Antibody Fv variants against a putative XRE family transcriptional regulator from Lactococcus

Target sequence (its residues are named without a prefix): MTNETLPLKKHRLLHDLTQKQVAEKIGVSKEAVSNWERGLTFPTPPNIDKLCELYDTNYTLINFYPNIPFNGISKHLTT

Starting Fv (heavy chain H: and light chain L:, each numbered sequentially): VH: EVQLQESGPSLVKPSQTLSLTCSVTGDSVTKTYWSWIRKFPGNKLEYMGYISYNGKTYYHPSLKSRISITRDTSKNQHYLQLSSVTTEDTATYYCANLEKFYWGEGTLVTVSA VL: DIVLTQSPATLSVTPGDSVSLSCRASQSVMLNLHWYQQKSHESPRLLIKYASTLESGIPSRFSGSGSGTDFTLSINSVETEDFGMYFCQQSVPYHTTFGGGTKLEIK

A model of the two together, with the target as the first chain:
């Protein structure tokens, strides 16, 4: 059993939510959600907490850098 | 308009606890997160920690054994306590909201025998 | 900690000169990099948020650029009111960090 992280986009899609719906539930703009998912900006601590609650997950299971692979060969996720 | 104002003693003796209040008007301490930052002589800024909307706190590892950040939602205030101070804790202390980029005016605290 | 290295430490210029201030992060902060001005006995004044977004009320002679690890604050035609300290700040959790500052002083 290895640790797996998912990008924010995948967490959202697993819950059948649109970016607009997430933005409304968190209390941010849709553009903020889009920027987080694109890896352009990092959410603030309160928004991370709200996202974790919404997606029923925790900080360690989210990949905030979707365009950067995991460091080190031994840290690459395999089943 | 949001205003943050620090208050507390300007002189603290070594080994005592430094206690400061941040009074917030125009926004609620139950929203976003609220931080303390200090500026040392020589213009070095150090992030100390925050208290978040849900009451969770974060403290810089270098301060974790000495720092406490709390709030009183009925007074719309948050507080800094720093125990066991030394002269190296002499600094200007700011409260801030780093999500909305609000800063207090700052208060100089001198730690001197 | 994400270390922010500002250079130069001091920049001496004549009003009317154009200058660039550097901030380099030890790891990517994405666009989560902000620029402040601080004059003696004042609180920090936000100039640029998220690398390049000019804060309301800040003169257009200020601009920011960069992403990831390399960031620049530019002041086109320095005015006498611009002298003071300039800090970069990154806002990637858990805790923010600040650069050591650049002092902009009159030559």
């Amino acid at each position: 059993m290895t640790n797996e992280t998912l990008p924010l986009k995948k967490h959202r899609l697993l819950h059948d939510l649109t970016q607009k719906q997430v933005a409304e539930k968190i209390g941010v703009s849709k553009e903020a959600v889009s920027n987080w998912e694109r890896g352009l900006t990092f959410p603030t601590p309160p928004n991370i907490d709200k996202l974790c609650e919404l997606y029923d997950t925790n900080y360690t299971l989210i990949n905030f850098y979707p365009n950067i692979p995991f460091n080190g060969i031994s840290k690459h996720l395999t089943t | 308009e949001v205003q943050l104002q620090e208050s507390g003693p300007s002189l603290v003796k070594p080994s005592q606890t430094l206690s400061l209040t941040c009074s917030v008007t125009g926004d609620s301490v139950t929203k976003t997160y609220w931080s303390w930052i200090r500026k040392f002589p020589g213009n070095k800024l150090e992030y100390m920690g925050y208290i978040s909307y849900n009451g969770k706190t974060y403290y810089h590892p270098s301060l974790k054994s000495r720092i406490s950040i709390t709030r009183d939602t009925s007074k719309n205030q948050h507080y800094l306590q720093l125990s066991s101070v030394t002269t190296e804790d002499t600094a200007t202390y700011y409260c801030a909201n780093l999500e909305k980029f609000y800063w207090g005016e700052g208060t100089l605290v001198t730690v001197s025998a | 900690d994400i270390v922010l290295t500002q250079s130069p430490a001091t920049l001496s210029v004549t009003p009317g000169d154009s200058v660039s201030l550097s901030c380099r992060a030890s790891q990517s902060v994405m666009l989560n990099l902000h620029w402040y001005q601080q004059k003696s006995h004042e609180s920090p004044r936000l100039l640029i948020k998220y690398a390049s977004t000019l804060e309301s009320g800040i003169p257009s002679r200020f601009s920011g650029s960069g992403s990831g690890t390399d960031f620049t604050l530019s002041i086109n035609s320095v005015e006498t009111e611009d002298f003071g300290m300039y800090f970069c700040q990154q806002s990637v959790p858990y805790h923010t960090t600040f650069g050591g500052g650049t002092k902009l002083e009159i030559k």

All structures and effects described here came from computational prediction and may not reflect real binding.

Variant 1. Binding after L:p.Asn32Phe was predicted to be much weaker. In CDR-L1, L:Asn32 had rested against Thr41 and Phe42 of a target loop and formed a hydrogen bond with the Phe42 backbone. The variant could not be placed reliably on the target, so its contacts were unknown. A bulky ring with no polar group probably suited this close approach to the backbone poorly. The starting Fv remained the working design.

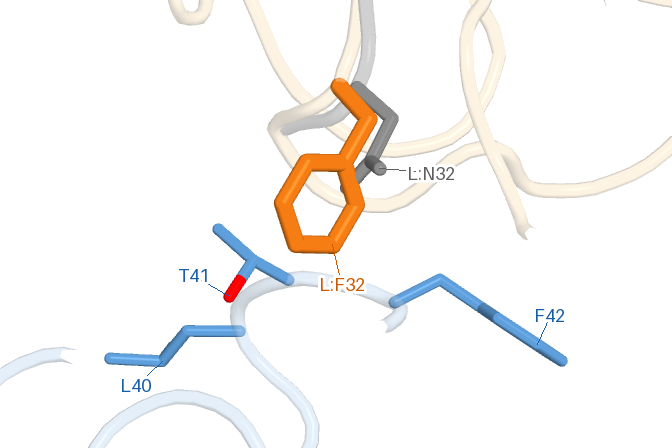
L:p.Asn32Phe laid onto the earlier design's pose near Leu40, Thr41 and Phe42, with the old side chain gray, the new one orange and target residues blue. Only one of the repeated predictions is pictured each time, with dashes for its possible hydrogen bonds; a bond that most other predictions lack is treated as absent in the text.

Variant 2. With L:p.Met30Gln, modelled target binding was diminished. L:Met30, in CDR-L1, had lain along Gly39, Leu40, Thr41, Phe42 and Tyr65. Glutamine kept most of this footprint and made hydrogen bonds to the backbone of Gly39, Thr41 and Phe64. An amide must shed water to be buried, and the new bonds apparently did not repay that cost in a largely nonpolar site. Methionine stayed.

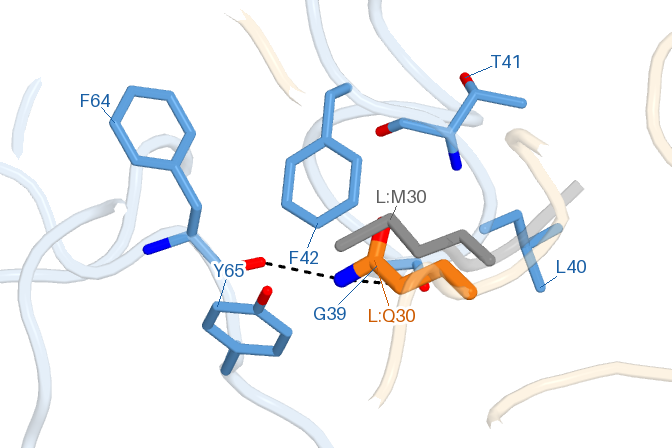
L:p.Met30Gln with the target's Gly39 to Phe42, Phe64 and Tyr65.

Variant 3. The predicted affinity of the H:p.Thr32Tyr variant, set against the working design, came out about even. H:Thr32, in CDR-H1, only grazed Pro46, and tyrosine did the same. The larger side chain found no further target surface to use, and the edit was not kept.

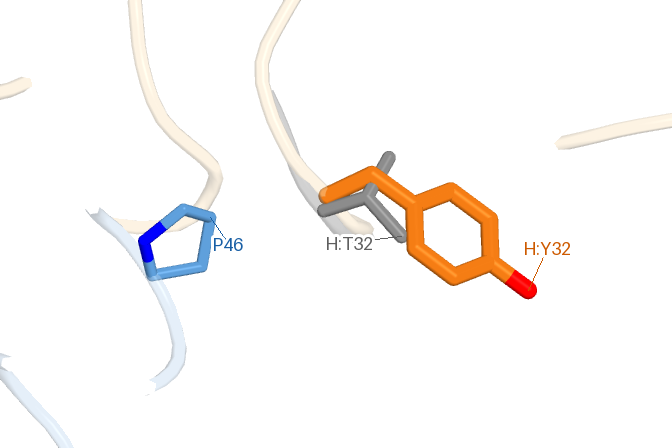
H:p.Thr32Tyr beside the target's Pro46.

Variant 4. Against the target, L:p.Asn32Asp made for an essentially unchanged binder in the prediction. Aspartate, nearly the same shape as asparagine, retained the contacts with Thr41 and Phe42 and the hydrogen bond to the Phe42 backbone, although L:Pro93 lost touch with Pro45. Taken with the phenylalanine result, this suggested that small size and hydrogen bonding mattered more here than neutrality. The working design kept asparagine.

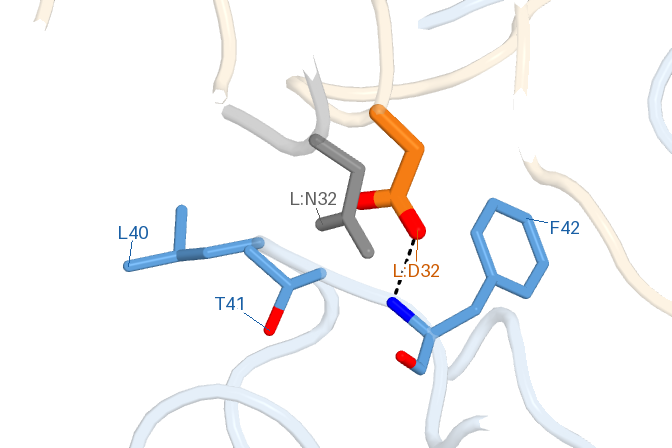
L:p.Asn32Asp with the target's Leu40, Thr41 and Phe42.

Variant 5. Once the binder carried L:p.Tyr50Trp, its complex with the target was expected to form less readily. L:Tyr50, in CDR-L2, had leaned on Thr41, and tryptophan did likewise without reaching anything new. The contacts did not explain the decline, though the broader indole may have fitted less comfortably beside this small target residue. Tyrosine was retained.

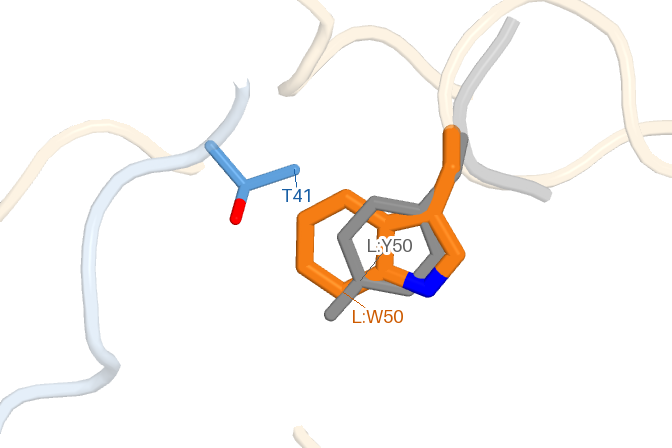
L:p.Tyr50Trp next to the target's Thr41.

Variant 6. The edit H:p.Tyr53Leu was computed to make the Fv bind the target far worse. H:Tyr53, in CDR-H2, had lain against Pro46 and Lys50 on a target helix. With leucine, no dependable binding arrangement emerged. An aromatic face is a good partner for both a proline ring and a lysine side chain, and the shorter, branched leucine presumably could not replace it. The edit was discarded.

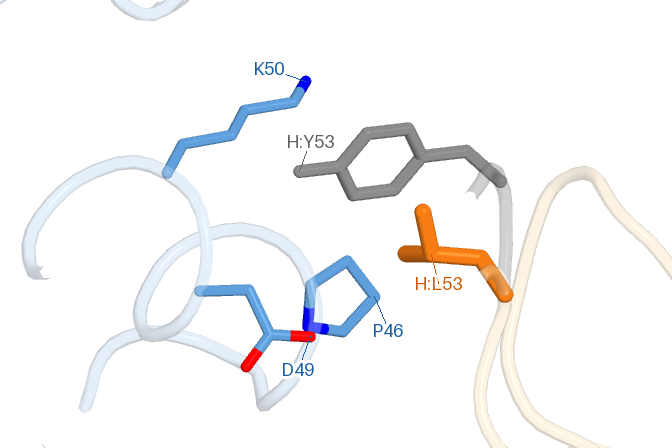
H:p.Tyr53Leu with the target's Pro46, Asp49 and Lys50.

Variant 7. Predicted binding after L:p.Tyr94Phe was stronger. L:Tyr94, in CDR-L3, had contacted the target's Tyr59. Phenylalanine kept that contact and also reached Pro45, while elsewhere L:Met30 gained Phe64. Removing the hydroxyl probably let the ring settle more closely into a nonpolar patch where that group had no evident hydrogen-bonding partner. This variant became the working design.

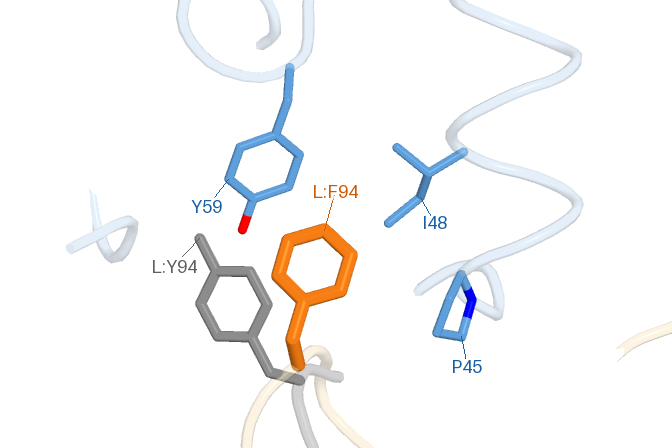
L:p.Tyr94Phe among the target's Pro45, Ile48 and Tyr59.

Variant 8. When L:p.Met30Gln was tried on the new working design, predicted target binding was again diminished. Glutamine formed hydrogen bonds to the backbone of Gly39 and Phe64, but gave up methionine's snug contact with Thr41 and Phe64, and L:Pro93 parted from Pro45. The same result in both backgrounds supported the inference that nonpolar contact was worth more here than added hydrogen bonds. Methionine was kept.

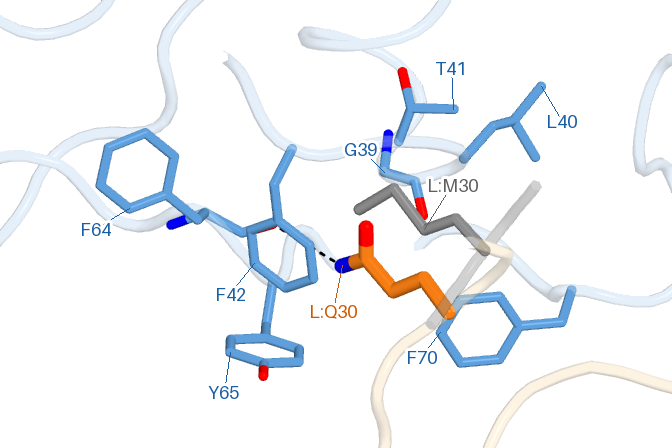
L:p.Met30Gln with the target's Gly39 to Phe42, Phe64, Tyr65 and Phe70.

Variant 9. The computed affinity of the L:p.Leu31Ile variant came out far behind that of the working design. L:Leu31, in CDR-L1, had rested on Leu40, and the two residues shared a hydrogen bond between their backbones. Isoleucine touched Leu40 and Thr41, but that bond disappeared, as did the contact of L:Met30 with Phe64. Branching next to the main chain may have shifted the loop, so that even an isomer of leucine was costly. The edit was dropped.

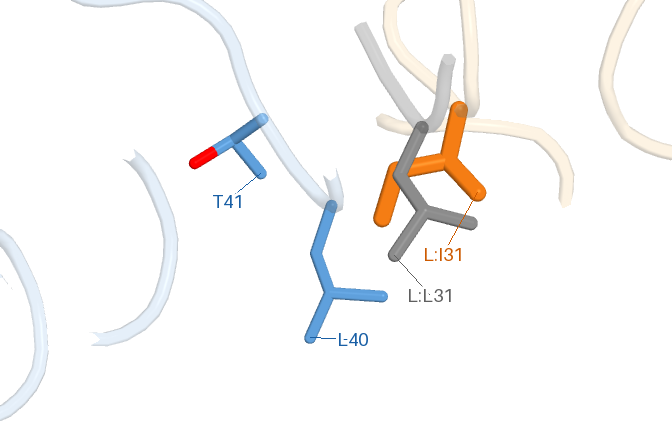
L:p.Leu31Ile beside the target's Leu40 and Thr41.

Variant 10. In the model, L:p.Met30Tyr made for a much worse binder. Tyrosine still met Gly39, Phe42 and Tyr65, but lost Leu40, Thr41 and Phe64. The disturbance spread: the backbone bond between L:Leu31 and Leu40, the hydrogen bond from H:Asn54 to Asp49 and the contact of L:Pro93 with Pro45 all vanished. A rigid ring seemed unable to follow the surface as methionine did. Together with the glutamine variants, this pointed to a need for a chain both flexible and nonpolar, and methionine remained.

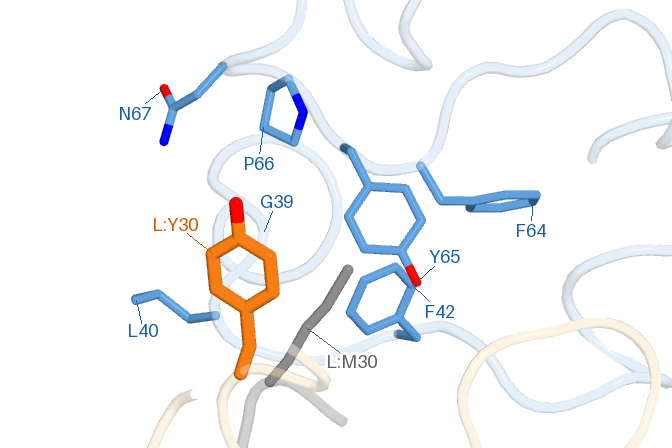
L:p.Met30Tyr with the target's Gly39, Leu40, Phe42 and Phe64 to Asn67.

Variant 11. With H:p.Tyr53His in the binder, the complex was predicted to form far less readily. In the working design, H:Tyr53 spanned Pro46, Asp49 and Lys50, whereas histidine reached only Pro46. The hydrogen bond from H:Glu99 in CDR-H3 to Thr44 was also lost, along with the contact between L:Met30 and Phe64. The smaller, more polar ring apparently covered too little of the helix, and the edit was set aside.

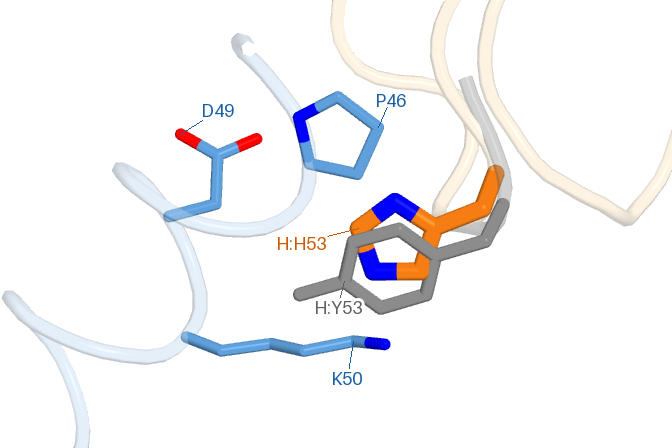
H:p.Tyr53His with the target's Pro46, Asp49 and Lys50.

Variant 12. The edit H:p.Tyr33Thr was expected to make the Fv bind the target much worse. H:Tyr33, in CDR-H1, had covered Thr44, Pro45 and Pro46, and threonine retained only Pro46. H:Glu99 picked up a contact with Pro46, but H:Asn54 lost its hydrogen bond to Asp49 and L:Met30 lost Phe64. A broad ring over the adjacent prolines probably helped to seat the whole Fv. Tyrosine stayed in place.

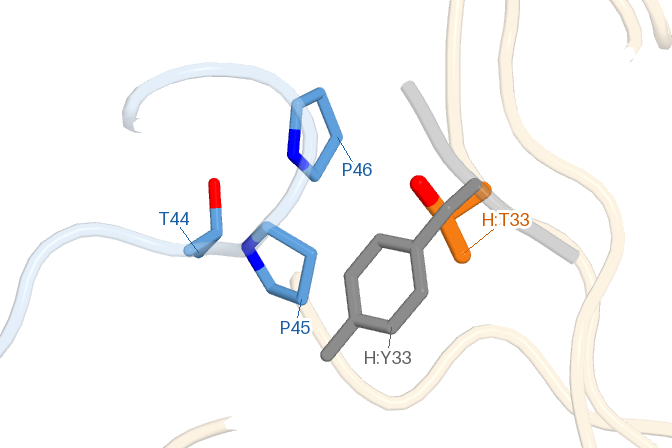
H:p.Tyr33Thr against the target's Thr44, Pro45 and Pro46.

Variant 13. Binding after H:p.Tyr53Trp was modelled as far weaker. Tryptophan kept Pro46 and Lys50 and added a hydrogen bond to the Pro46 backbone, but no longer touched Asp49. These modest changes hardly accounted for so large a decline. Since leucine and histidine had also fared badly, the site appeared to depend on the particular size and shape of tyrosine, with aromatic character alone insufficient. The working design was unchanged.

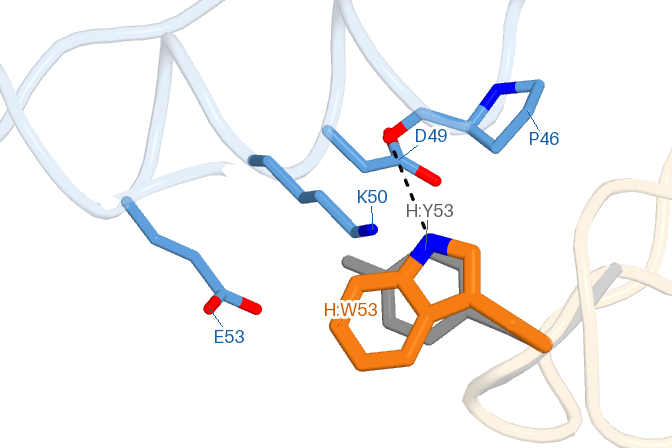
H:p.Tyr53Trp with the target's Pro46, Asp49, Lys50 and Glu53.

Variant 14. With H:p.Lys56His, computed target binding was about preserved. H:Lys56, in CDR-H2, made only marginal contact with Asp49, as did histidine. Although lysine and aspartate carry opposite charges, giving up the full positive charge made little difference, which suggested that this peripheral pairing contributed little. The edit was not carried forward.

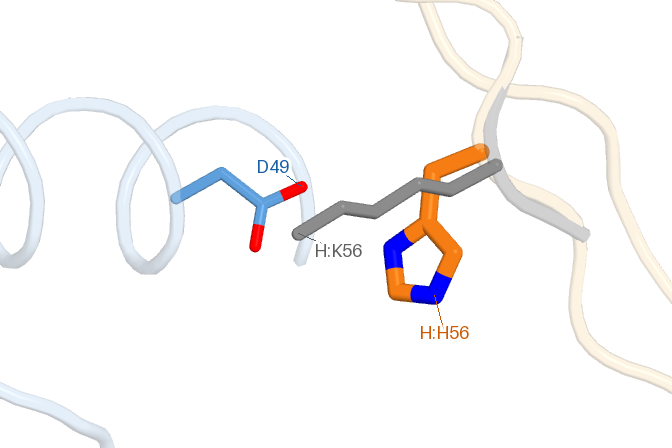
H:p.Lys56His near the target's Asp49.

Variant 15. The predicted affinity of the L:p.Pro93Arg variant came out ahead of the working design's. L:Pro93, in CDR-L3, had contacted Phe42, Thr44, Pro45 and Ile48. Arginine kept only Phe42, while L:Leu31 gained Thr41. The contacts did not readily explain the improvement, and arginine showed no salt bridge or hydrogen bond to the target. Releasing proline's constraint on the backbone may have let the light-chain loops settle better. This variant became the working design.

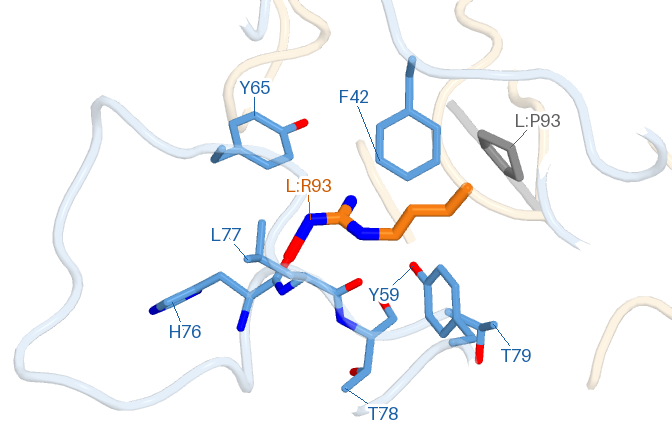
L:p.Pro93Arg with the target's Phe42, Tyr59, Tyr65 and His76 to Thr79.

Variant 16. Against the target, H:p.Thr32Leu made for a far worse predicted binder. H:Thr32 had only brushed Pro46, yet the leucine variant yielded no trustworthy model of the complex. Target contacts did not explain this, nor did bulk alone, since tyrosine had been tolerated in an earlier background. An effect on the shape of CDR-H1, which also carried H:Tyr33, was possible. Threonine was retained.

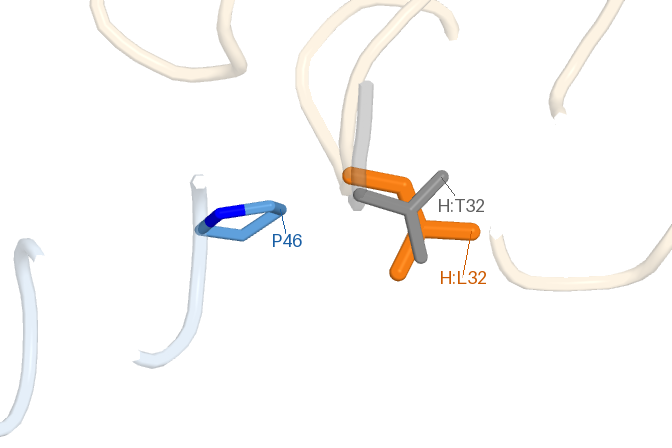
H:p.Thr32Leu laid onto the earlier design's pose near the target's Pro46.

Variant 17. After the binder underwent H:p.Tyr50Ile, its complex was expected to form much less readily. H:Tyr50, in CDR-H2, had pressed against Pro45, and with isoleucine the position of the Fv on the target became uncertain. The shorter, branched side chain probably lacked the reach and flat face needed to meet the proline, though a role for tyrosine in supporting neighboring loops could not be excluded. The edit was rejected.

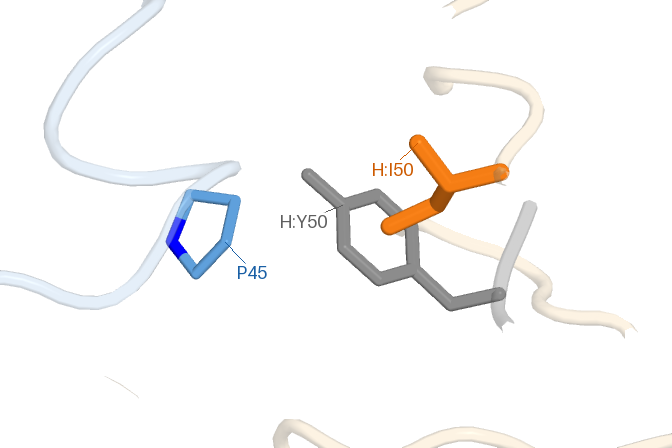
H:p.Tyr50Ile beside the target's Pro45.

Variant 18. The edit L:p.Leu31Phe was predicted to make the Fv bind the target far worse. L:Leu31 by now touched both Leu40 and Thr41 while keeping its backbone bond to Leu40. The phenylalanine variant could not be positioned with any assurance. As isoleucine had also been costly, leucine's shape, beyond its nonpolar character, seemed to be what allowed the two backbones to pair. Leucine stayed.

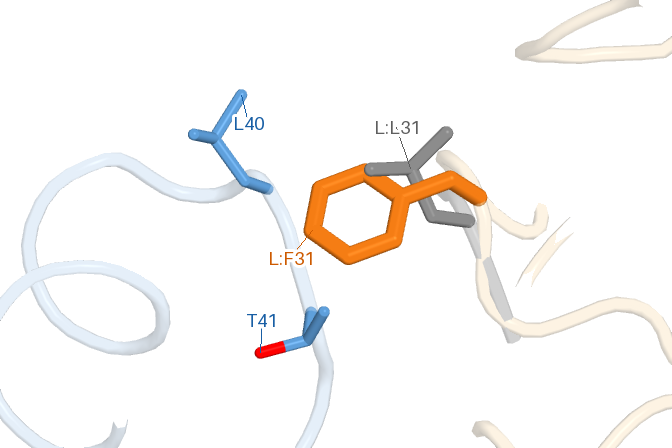
L:p.Leu31Phe laid onto the earlier design's pose near the target's Leu40 and Thr41.

The best design overall was variant 15, carrying L:p.Pro93Arg + L:p.Tyr94Phe. It was predicted to bind far better than the starting Fv, and its interface was modelled with confidence.

Final sequence: VH: EVQLQESGPSLVKPSQTLSLTCSVTGDSVTKTYWSWIRKFPGNKLEYMGYISYNGKTYYHPSLKSRISITRDTSKNQHYLQLSSVTTEDTATYYCANLEKFYWGEGTLVTVSA VL: DIVLTQSPATLSVTPGDSVSLSCRASQSVMLNLHWYQQKSHESPRLLIKYASTLESGIPSRFSGSGSGTDFTLSINSVETEDFGMYFCQQSVRFHTTFGGGTKLEIK

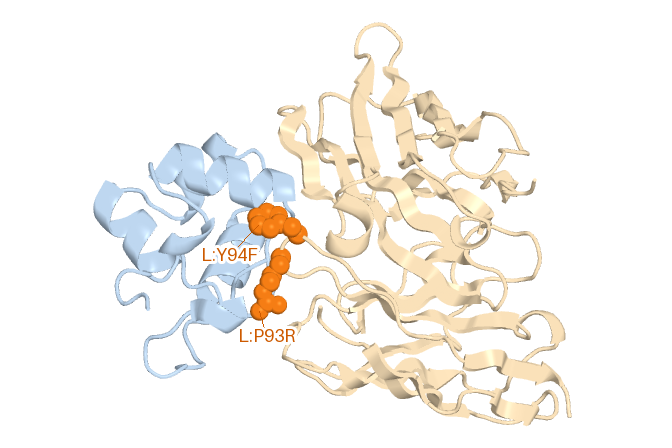
The whole final complex, with the target pale blue, the binder pale orange and the side chains that differ from the start as orange spheres.

The predictions favored a binder that held the target's Gly39 to Phe42 loop with the light chain and the helical surface around Pro45 and Pro46 largely with the heavy chain. At the loop, they favored flexible, nonpolar L:Met30, extending to Phe64 and Tyr65, and L:Leu31, with its backbone bonded to Leu40. They also favored a small hydrogen-bonding residue, asparagine or aspartate, at L:32, and tyrosine over tryptophan at L:50. At the helix, they favored tyrosines at H:33, H:50 and H:53, accompanied by hydrogen bonds from H:Glu99 to Thr44 and from H:Asn54 to Asp49, which were not tested by editing. In CDR-L3, they favored phenylalanine at L:94, finally nestled against Pro45, Ile48 and Tyr59, and arginine over proline at L:93, for reasons that remained unclear.

The predictions disfavored rings at L:30, L:31 or L:32, glutamine at L:30, branching next to the backbone at L:31, and every tested replacement of the heavy-chain tyrosines. The peripheral H:32 and H:56 offered no gain, and leucine at H:32 showed that a faint contact did not make a position safe to change. Throughout, the predictions tended to favor well-matched shape and intact backbone pairing over added bulk or extra hydrogen bonds.